Interviewer: The site mixes aromatic and aliphatic side chains with charged ones, so a binder has to cover greasy surface without stranding polar groups away from water. It belongs to a DUF4367 domain-containing protein from Flavobacterium pectinovorum.

The target sequence: MNKIFSIIFICCFCINNYSQGTNKNDLSEKKKKSIDSKVLKIEKGIQEKSLEQVPNWNFTMIDTLIYITKDKHGIKKVNFETDKKPDFVEYSRKCQIYFDNDVPIFITENSNGKYKYDMEGINRKTNQYSDFKFKREISKNIKIYIKNWKKFDVIIINGNQEDYDIKNKIQFDELIKLALTPQKKK

The starting minibinder, 70 residues long: MEEEQIEGIREFAKGMSVEKVKDLALAYAFPNNVIFFPGINLEKLEEYEDPEDALDFIIEAVKYVNELNQ

Structure prediction before any mutation:
Amino acid sequence: MNKIFSIIFICCFCINNYSQGTNKNDLSEKKKKSIDSKVLKIEKGIQEKSLEQVPNWNFTMIDTLIYITKDKHGIKKVNFETDKKPDFVEYSRKCQIYFDNDVPIFITENSNGKYKYDMEGINRKTNQYSDFKFKREISKNIKIYIKNWKKFDVIIINGNQEDYDIKNKIQFDELIKLALTPQKKK
Amino acid sequence: MEEEQIEGIREFAKGMSVEKVKDLALAYAFPNNVIFFPGINLEKLEEYEDPEDALDFIIEAVKYVNELNQ
């Protein structure tokens, strides 16, 4: 009985110490390594120019560039890049979606937004607009490992797991759809 | 309530030029990731010349976000 209790205590202690300074991660090491390897192969193909970038979107209103990377077998990556400074906000976003067999496997999101007002305050008529100072600043630097895209079964790194659900999948699906839409030429 | 949200947005945008209302739409869209919702088209927003049309875009985005949250 004392030996069993000691084993359980040691295992719990080791788990806590091992996860210290990192996000809790229930993604198997084999699955993580498989995804990381596929992502690295795609990046090598981009660096070596053995993959094609098509199509390219330029939304002038939001200074957004959208492009895909592919080969004859299908889509490998989507890039979404925004850097916009309208009157009420300064916003940048770099979103990268990696694919295996046309299915998302990995997403990175790096974004920063500075807002001269709080939209929740406007909704409650309590916000004060300021020309000289940003009232709110939001940033994200997350990685998303995808176990099952259809069910949006994902593991979030450097972010809150509970903040990501099927609504986020819908937003990513719309981004992908937009990226795959033929763009008119200059 | 959604009606109070919409009224607050209308009051805040009162008297704004179409370009200012478009800037306001982006300030709502970016934190909520609403730029690429079904049925919402940024090319349409860019083309508006009437502030009321740009305001309607914001209101539709608000309704969509509220629907997604419940």
């Amino acid at each position: 009985m004392n030996k069993i209790f000691s084993i359980i205590f040691i295992c719990c202690f080791c788990i806590n110490n091992y996860s210290q300074g990192t996000n809790k991660n229930d993604l198997s090491e084999k699955k993580k390594k498989s995804i990381d390897s596929k992502v690295l192969k795609i990046e090598k193909g981009i660096q070596e120019k053995s993959l094609e970038q098509v199509p390219n979107w330029n939304f002038t209103m939001i200074d957004t560039l959208i492009y895909i990377t592919k080969d004859k077998h299908g889509i490998k990556k989507v890039n979404f890049e925004t850097d916009k400074k309208p009157d009420f906000v300064e916003y940048s976003r770099k979103c990268q979606i990696y694919f295996d067999n046309d299915v998302p496997i990995f997403i990175t999101e790096n974004s920063n937004g500075k807002y001269k007002y709080d939209m929740e305050g406007i909704n409650r008529k309590t916000n004060q607009y300021s020309d000289f100072k940003f009232k709110r600043e939001i940033s994200k630097n997350i990685k998303i490992y995808i176990k099952n895209w259809k069910k949006f079964d994902v593991i979030i790194i450097n972010g809150n797991q509970e903040d990501y659900d099927i609504k986020n999948k819908i937003q990513f699906d719309e981004l992908i759809k937009l990226a795959l839409t033929p763009q008119k030429k200059k | 309530m959604e009606e109070e949200q919409i009224e607050g947005i209308r009051e805040f945008a009162k008297g704004m030029s179409v370009e200012k209302v478009k800037d306001l739409a982006l300030a709502y869209a970016f934190p909520n990731n609403v730029i690429f919702f079904p049925g919402i088209n940024l090319e349409k927003l860019e083309e508006y010349e009437d502030p009321e049309d740009a305001l309607d875009f914001i209101i539709e985005a608000v309704k969509y976000v509220n629907e997604l949250n419940q």

How does this binder sit on the target?

Designer: It has no reliable placement. Every structure and outcome here is computed, and none is measured. Each round mutates the incumbent, the best binder so far.

Interviewer: Is Glu4Leu with Leu24Asp a gain or a loss for binding?

Designer: A predicted loss, so the starting design stays. The mutations remove a charge from binder helix 1 and add one to helix 2. Neither design docks convincingly, so contacts cannot explain the result.

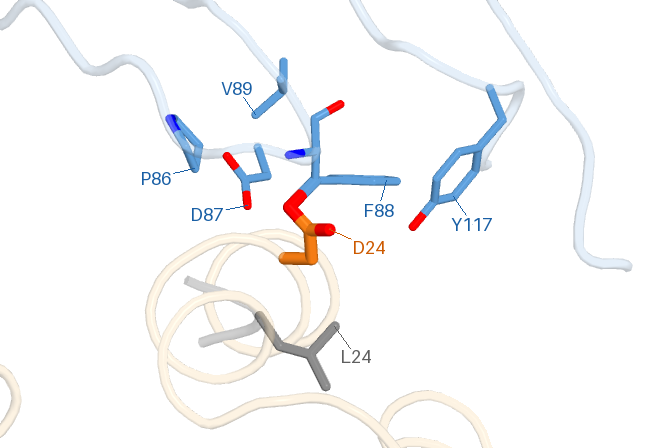
Leu24Asp, with the old side chain gray, the new one orange, and target residues including Asp87, Phe88 and Tyr117 blue. Dashes in these pictures mark polar contacts in a single prediction; the text counts only contacts that most of the models share.

Interviewer: Does Lys22Glu with Leu45His leave binding increased, decreased or unchanged?

Designer: Decreased, by prediction, and the pair is dropped. A charge reverses on binder helix 2 and helix 3 becomes more polar, but there is still no dependable interface to interpret.

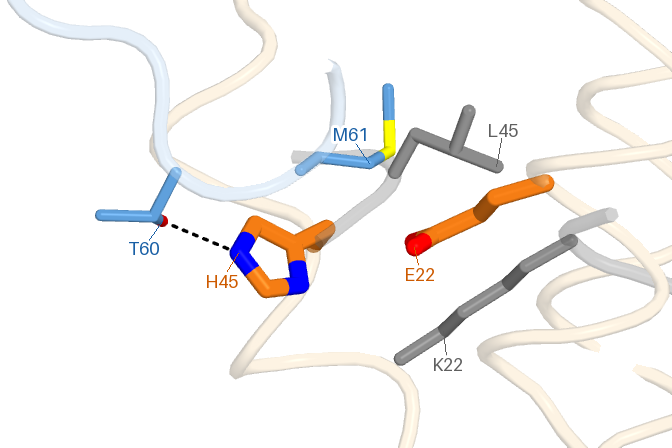
Leu45His and Lys22Glu with target Thr60 and Met61.

Interviewer: Would Pro31Tyr with Phe37Ala make a stronger or a weaker candidate?

Designer: Far stronger in the prediction, and it becomes the incumbent. The binder now has a defined position. Its Tyr31, on helix 2, lies against target Tyr115, Met119, Glu120, Arg136 and Ile138. It hydrogen-bonds to that glutamate and arginine, and through its backbone to target Tyr115. Binder Ala37 only grazes target Gln171. A ring with a polar tip plausibly suits this mixed patch, though the two mutations share the credit.

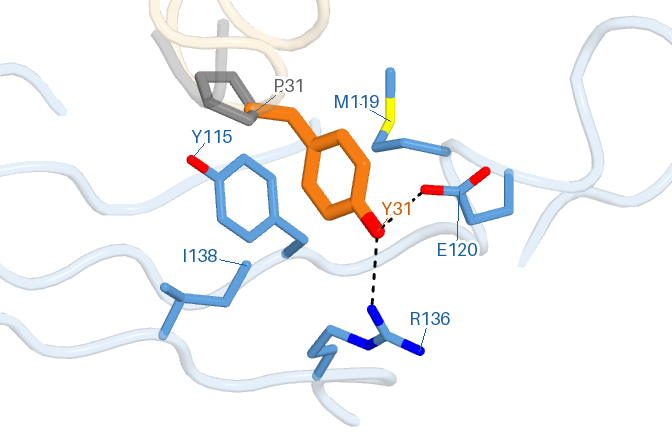
Pro31Tyr with target Tyr115, Met119, Glu120, Arg136 and Ile138.

Interviewer: Could Tyr31Phe, Ile35Val, Glu43Gln and Leu45Phe together boost binding?

Designer: No, predicted binding falls sharply, and the incumbent stays. Binder Phe31 touches target Tyr115 and Phe134 but makes none of the tyrosine's hydrogen bonds. The binder shifts, and its Phe12 leaves target Tyr117. Its Gln43 rests on target Trp57, while its Val35 and Phe45 find no lasting partner. The missing hydroxyl is a suspect, but is not isolated.

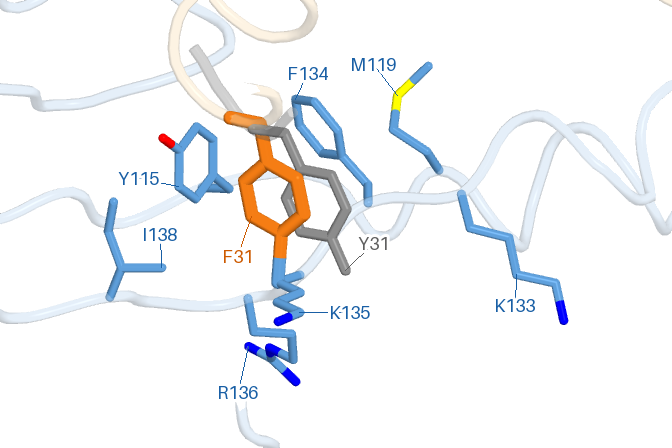
Tyr31Phe with target residues including Tyr115, Phe134 and Arg136.

Interviewer: Are Gln5Lys, Phe30Ile, Phe36Lys and Leu45Lys together a gain or a loss?

Designer: A large predicted loss, so none is kept. In the incumbent, Gln5 meets target Asn123, Phe30 meets target Tyr91, and Phe36 meets target Phe80, Gln171 and Leu175. The variant no longer docks reliably. Putting lysine into that last, mostly greasy patch may contribute.

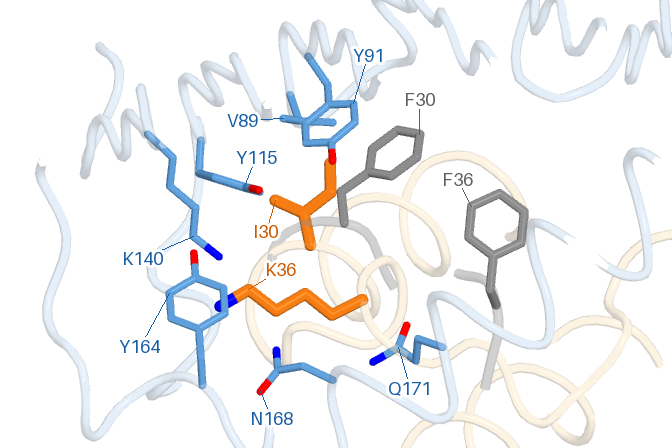
Phe36Lys and Phe30Ile laid onto the earlier design's pose, with target residues including Tyr91, Tyr115 and Gln171.

Interviewer: How would you classify the effect of Ile35Thr on binding?

Designer: Increased, as modelled, giving a new incumbent. Either side chain in this binder loop only brushes target Arg93 and Gln171, so local contacts do not explain it. Elsewhere, binder Ala37, Glu43 and Leu45 settle against target Gln171, Phe59 and Met61, respectively, while binder Phe12, Leu26 and Phe36 lose packing with target Ile122, Ile62 and Gln171. The smaller, polar residue may let the loop sit differently.

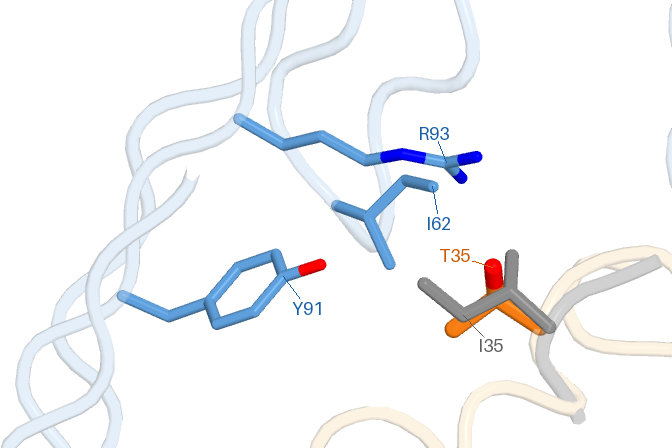
Ile35Thr with target Ile62, Tyr91 and Arg93.

Interviewer: Would Gln5Tyr, Met16Phe, Asn33Asp and Glu46Lys make it stronger or weaker?

Designer: Stronger, the prediction suggests, and all four carry forward. Binder position 5 trades target Asn123 for packing against target Ile122 and a hydrogen bond to the target's Met119 backbone. Binder Asp33 keeps its backbone bond to target Gln171 and adds a salt bridge to target Lys140, despite the like charge of target Glu109 nearby. Binder Phe16 retains target Phe88, and binder Lys46 retains target Thr60 and Met61. The new polar links may help, but no mutation earns credit alone.

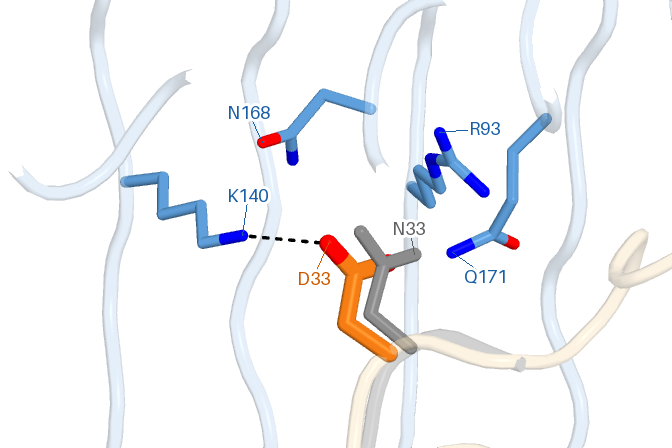
Asn33Asp with target Arg93, Lys140, Asn168 and Gln171.

Interviewer: Could Tyr31Leu boost binding?

Designer: No, it is expected to reduce binding, so tyrosine stays. Leucine contacts target Val89, Gly113, Lys135 and Glu137 in place of the tyrosine's partners, and makes no hydrogen bonds to the target. Binder Tyr5 also loses its bond to target Met119. Taken with the phenylalanine variant, this suggests that hydrophobic bulk alone is insufficient here.

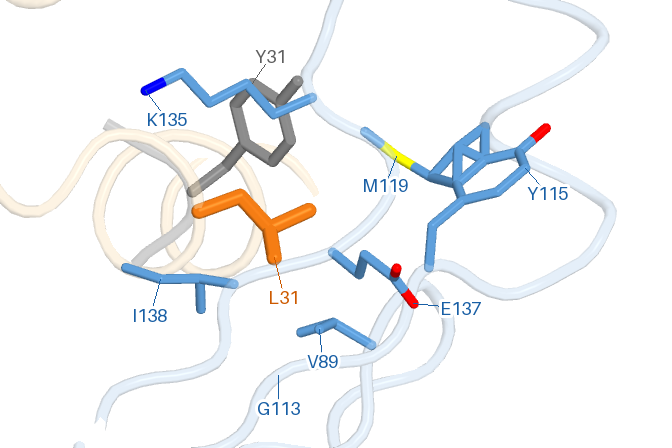
Tyr31Leu with target residues including Val89, Gly113, Lys135 and Glu137.

Interviewer: Is Phe12Leu with Phe36Trp a gain or a loss, in your view?

Designer: A large computed loss, and both are discarded. Binder Phe12 spans target Phe88, Tyr117 and Ile122, whereas leucine reaches only the tyrosine. Binder Trp36 keeps target Phe80 and Leu175 and finds new neighbours, but gives up target Ile62, Leu178 and the backbone bond to target Gln171. One replacement may be too small, the other too large, or both.

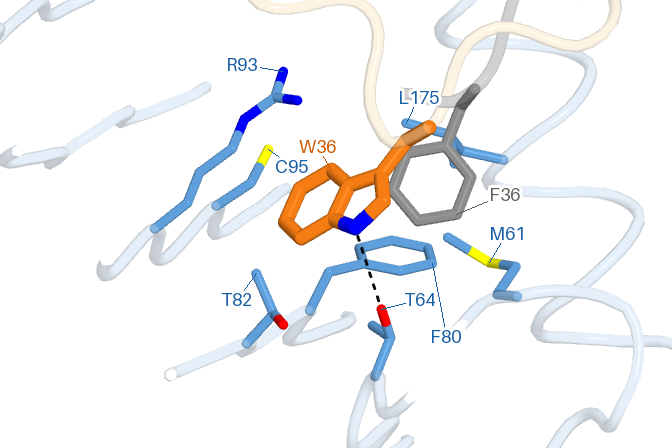
Phe36Trp with target residues including Met61, Phe80, Arg93 and Leu175.

Interviewer: With Glu43Val, is binding increased, decreased or unchanged?

Designer: Decreased in the prediction, so the incumbent holds. Binder Glu43, on helix 3, lies against target Phe59 and Met61, and hydrogen-bonds to target Thr60 and the backbones of target Thr60 and Met61. Valine keeps only the phenylalanine contact. Its short, nonpolar side chain cannot replace those bonds, which probably explains the cost.

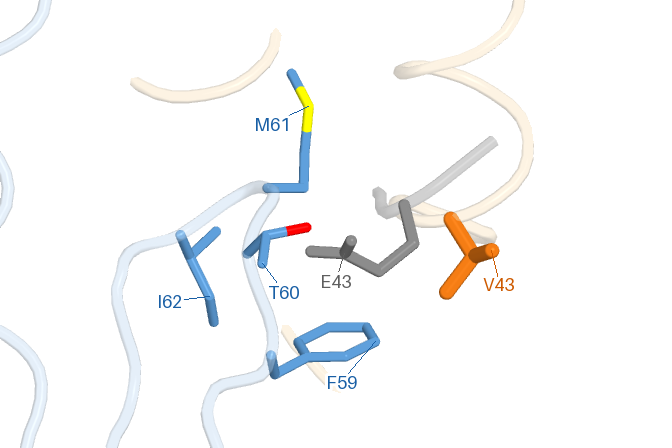
Glu43Val with target Phe59, Thr60, Met61 and Ile62.

Interviewer: Would Asp23Phe be a stronger or a weaker candidate?

Designer: Far weaker, as predicted, and it is set aside. Binder Asp23 nestles against target Pro86, Asp87 and Phe88, hydrogen-bonding to the backbone of that Asp87. With phenylalanine, no trustworthy arrangement emerges. The ring cannot make the same bond and may crowd this target loop.

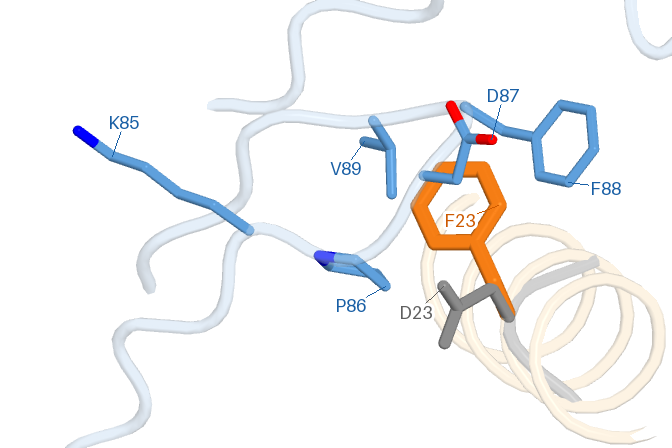
Asp23Phe laid onto the earlier design's pose, with target residues including Pro86, Asp87 and Phe88.

Interviewer: Could Asp23Ser with Phe30Met improve binding?

Designer: No, modelled binding drops, and neither is kept. Binder Ser23 loses target Pro86 and the bond to the target's Asp87 backbone. Binder Met30 keeps target Lys84, Tyr91 and its backbone bond to target Tyr115, but lacks the ring's packing against target Ile62, Val89 and Tyr115. Either loss could matter.

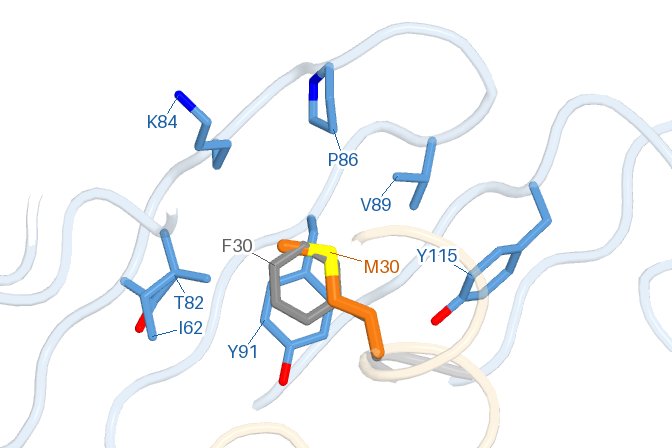
Phe30Met with target residues including Ile62, Lys84, Val89, Tyr91 and Tyr115.

Interviewer: Is Tyr28Leu with Pro38Tyr a gain or a loss?

Designer: A predicted loss, leaving the incumbent in place. Binder position 28 still touches target Met119, but binder Tyr38 gives up proline's contact with target Ile170 without a steady replacement. Binder Asp33 and Phe36 both lose their backbone bonds to target Gln171, so the rigid proline may help shape their loop.

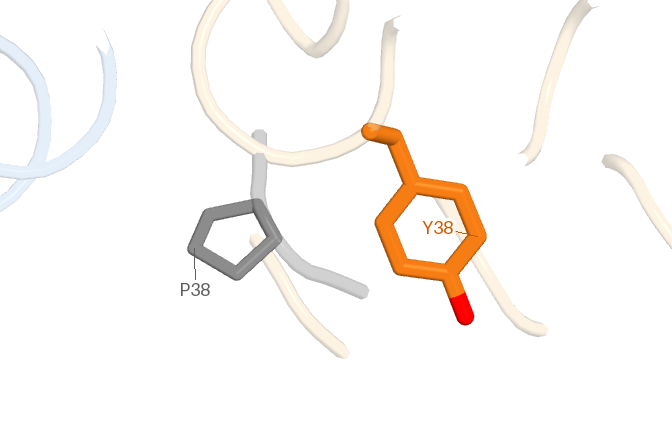
Pro38Tyr, with the old binder laid onto the new pose and no target residue close enough to draw.

Interviewer: How would you classify binding with Ala27Ile, Val34His, Lys46Val and Leu68Asp?

Designer: Greatly decreased, by prediction, so all are dropped. In the incumbent, Ala27 sits against target Val89 and Met119, Val34 skims target Gln171, Lys46 engages target Thr60 and Met61, and Leu68 meets target Lys167. The variant has no credible placement. Crowding at binder position 27 is one possible cause among several.

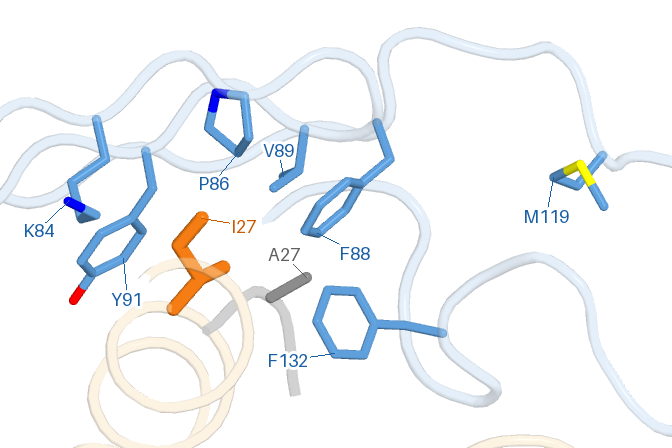
Ala27Ile with target residues including Phe88, Val89 and Met119.

Interviewer: Would Ala27Ser with Leu45Ile be stronger or weaker?

Designer: Far weaker in the prediction, and the incumbent remains. Binder Ser27 keeps target Val89 and Met119 and adds target Phe88, while binder Ile45 still meets target Met61, so direct contacts explain little. Elsewhere, binder Tyr5 and Phe36 lose hydrogen bonds, and binder Asp23 nears the like charge of target Asp87. A hydroxyl among greasy neighbours may be costly, though the isoleucine could also contribute.

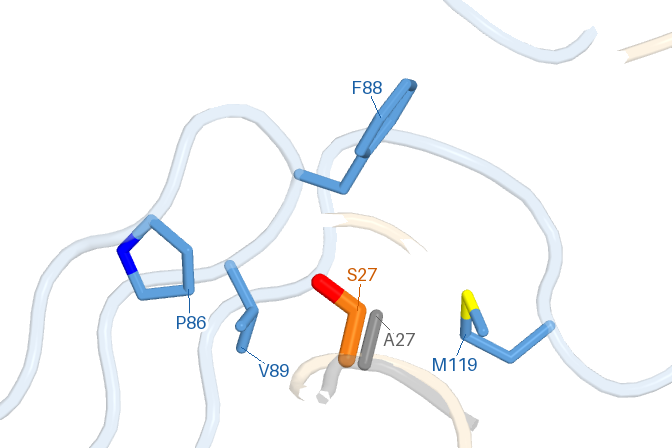
Ala27Ser with target Pro86, Phe88, Val89 and Met119.

Interviewer: Could Phe12Lys with Phe36Thr boost binding?

Designer: No, it is expected to reduce binding greatly, and neither carries forward. Binder Lys12 only grazes target Tyr117 and Met119, where the ring covers target Phe88, Tyr117 and Ile122. Binder Thr36 retains just target Leu175. Both patches seem to need more nonpolar surface than these residues offer.

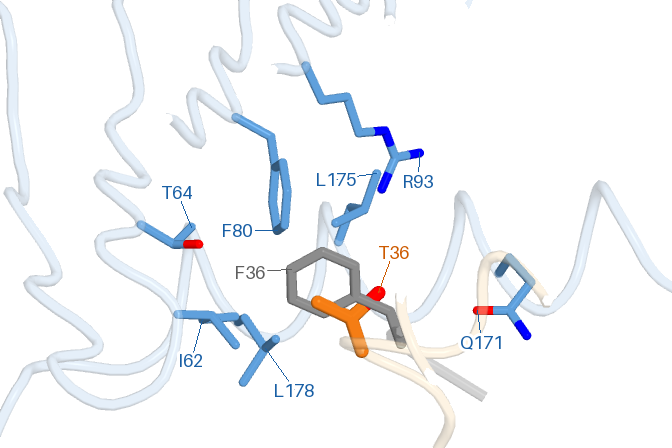
Phe36Thr with target residues including Ile62, Phe80, Leu175 and Leu178.

Interviewer: Which design is best overall?

Designer: The one carrying Gln5Tyr, Met16Phe, Pro31Tyr, Asn33Asp, Ile35Thr, Phe37Ala and Glu46Lys. It is predicted to be far better than the start, with a confidently modelled interface.

Its sequence: MEEEYIEGIREFAKGFSVEKVKDLALAYAFYNDVTFAPGINLEKLKEYEDPEDALDFIIEAVKYVNELNQ

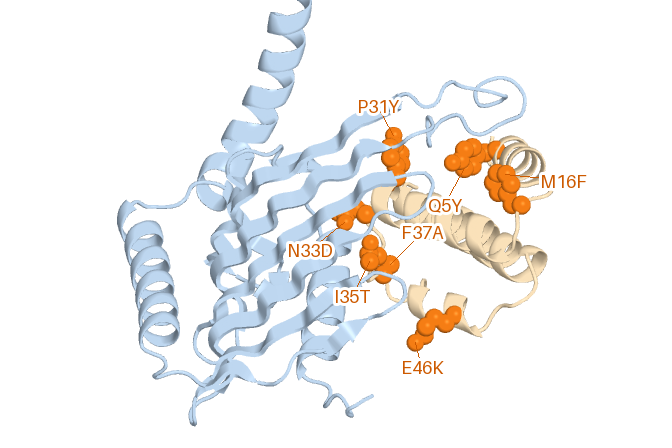
The final complex, with the target pale blue, the binder pale orange, and side chains that differ from the start as orange spheres.

Interviewer: What does this target want from a binder?

Designer: The predictions favor well-fitted rings supported by hydrogen bonds. Single mutations make the clearest case for binder Tyr31, whose polar tip suits target Glu120 and Arg136, and for binder Asp23 and Glu43, whose carboxylates suit target loop backbones. They also favor threonine over isoleucine at binder position 35.

Grouped mutations suggest keeping phenylalanine at binder positions 12, 30 and 36, facing the patches around target Tyr117, Tyr91 and Phe80, respectively. With the same caution, they favor the binder's small Ala27, its rigid Pro38, and its Asp33 opposite target Lys140.

The predictions disfavor swapping the hydrogen-bonding side chains for purely greasy ones, putting charge on the hydrophobic patches, or resizing the rings that cover them.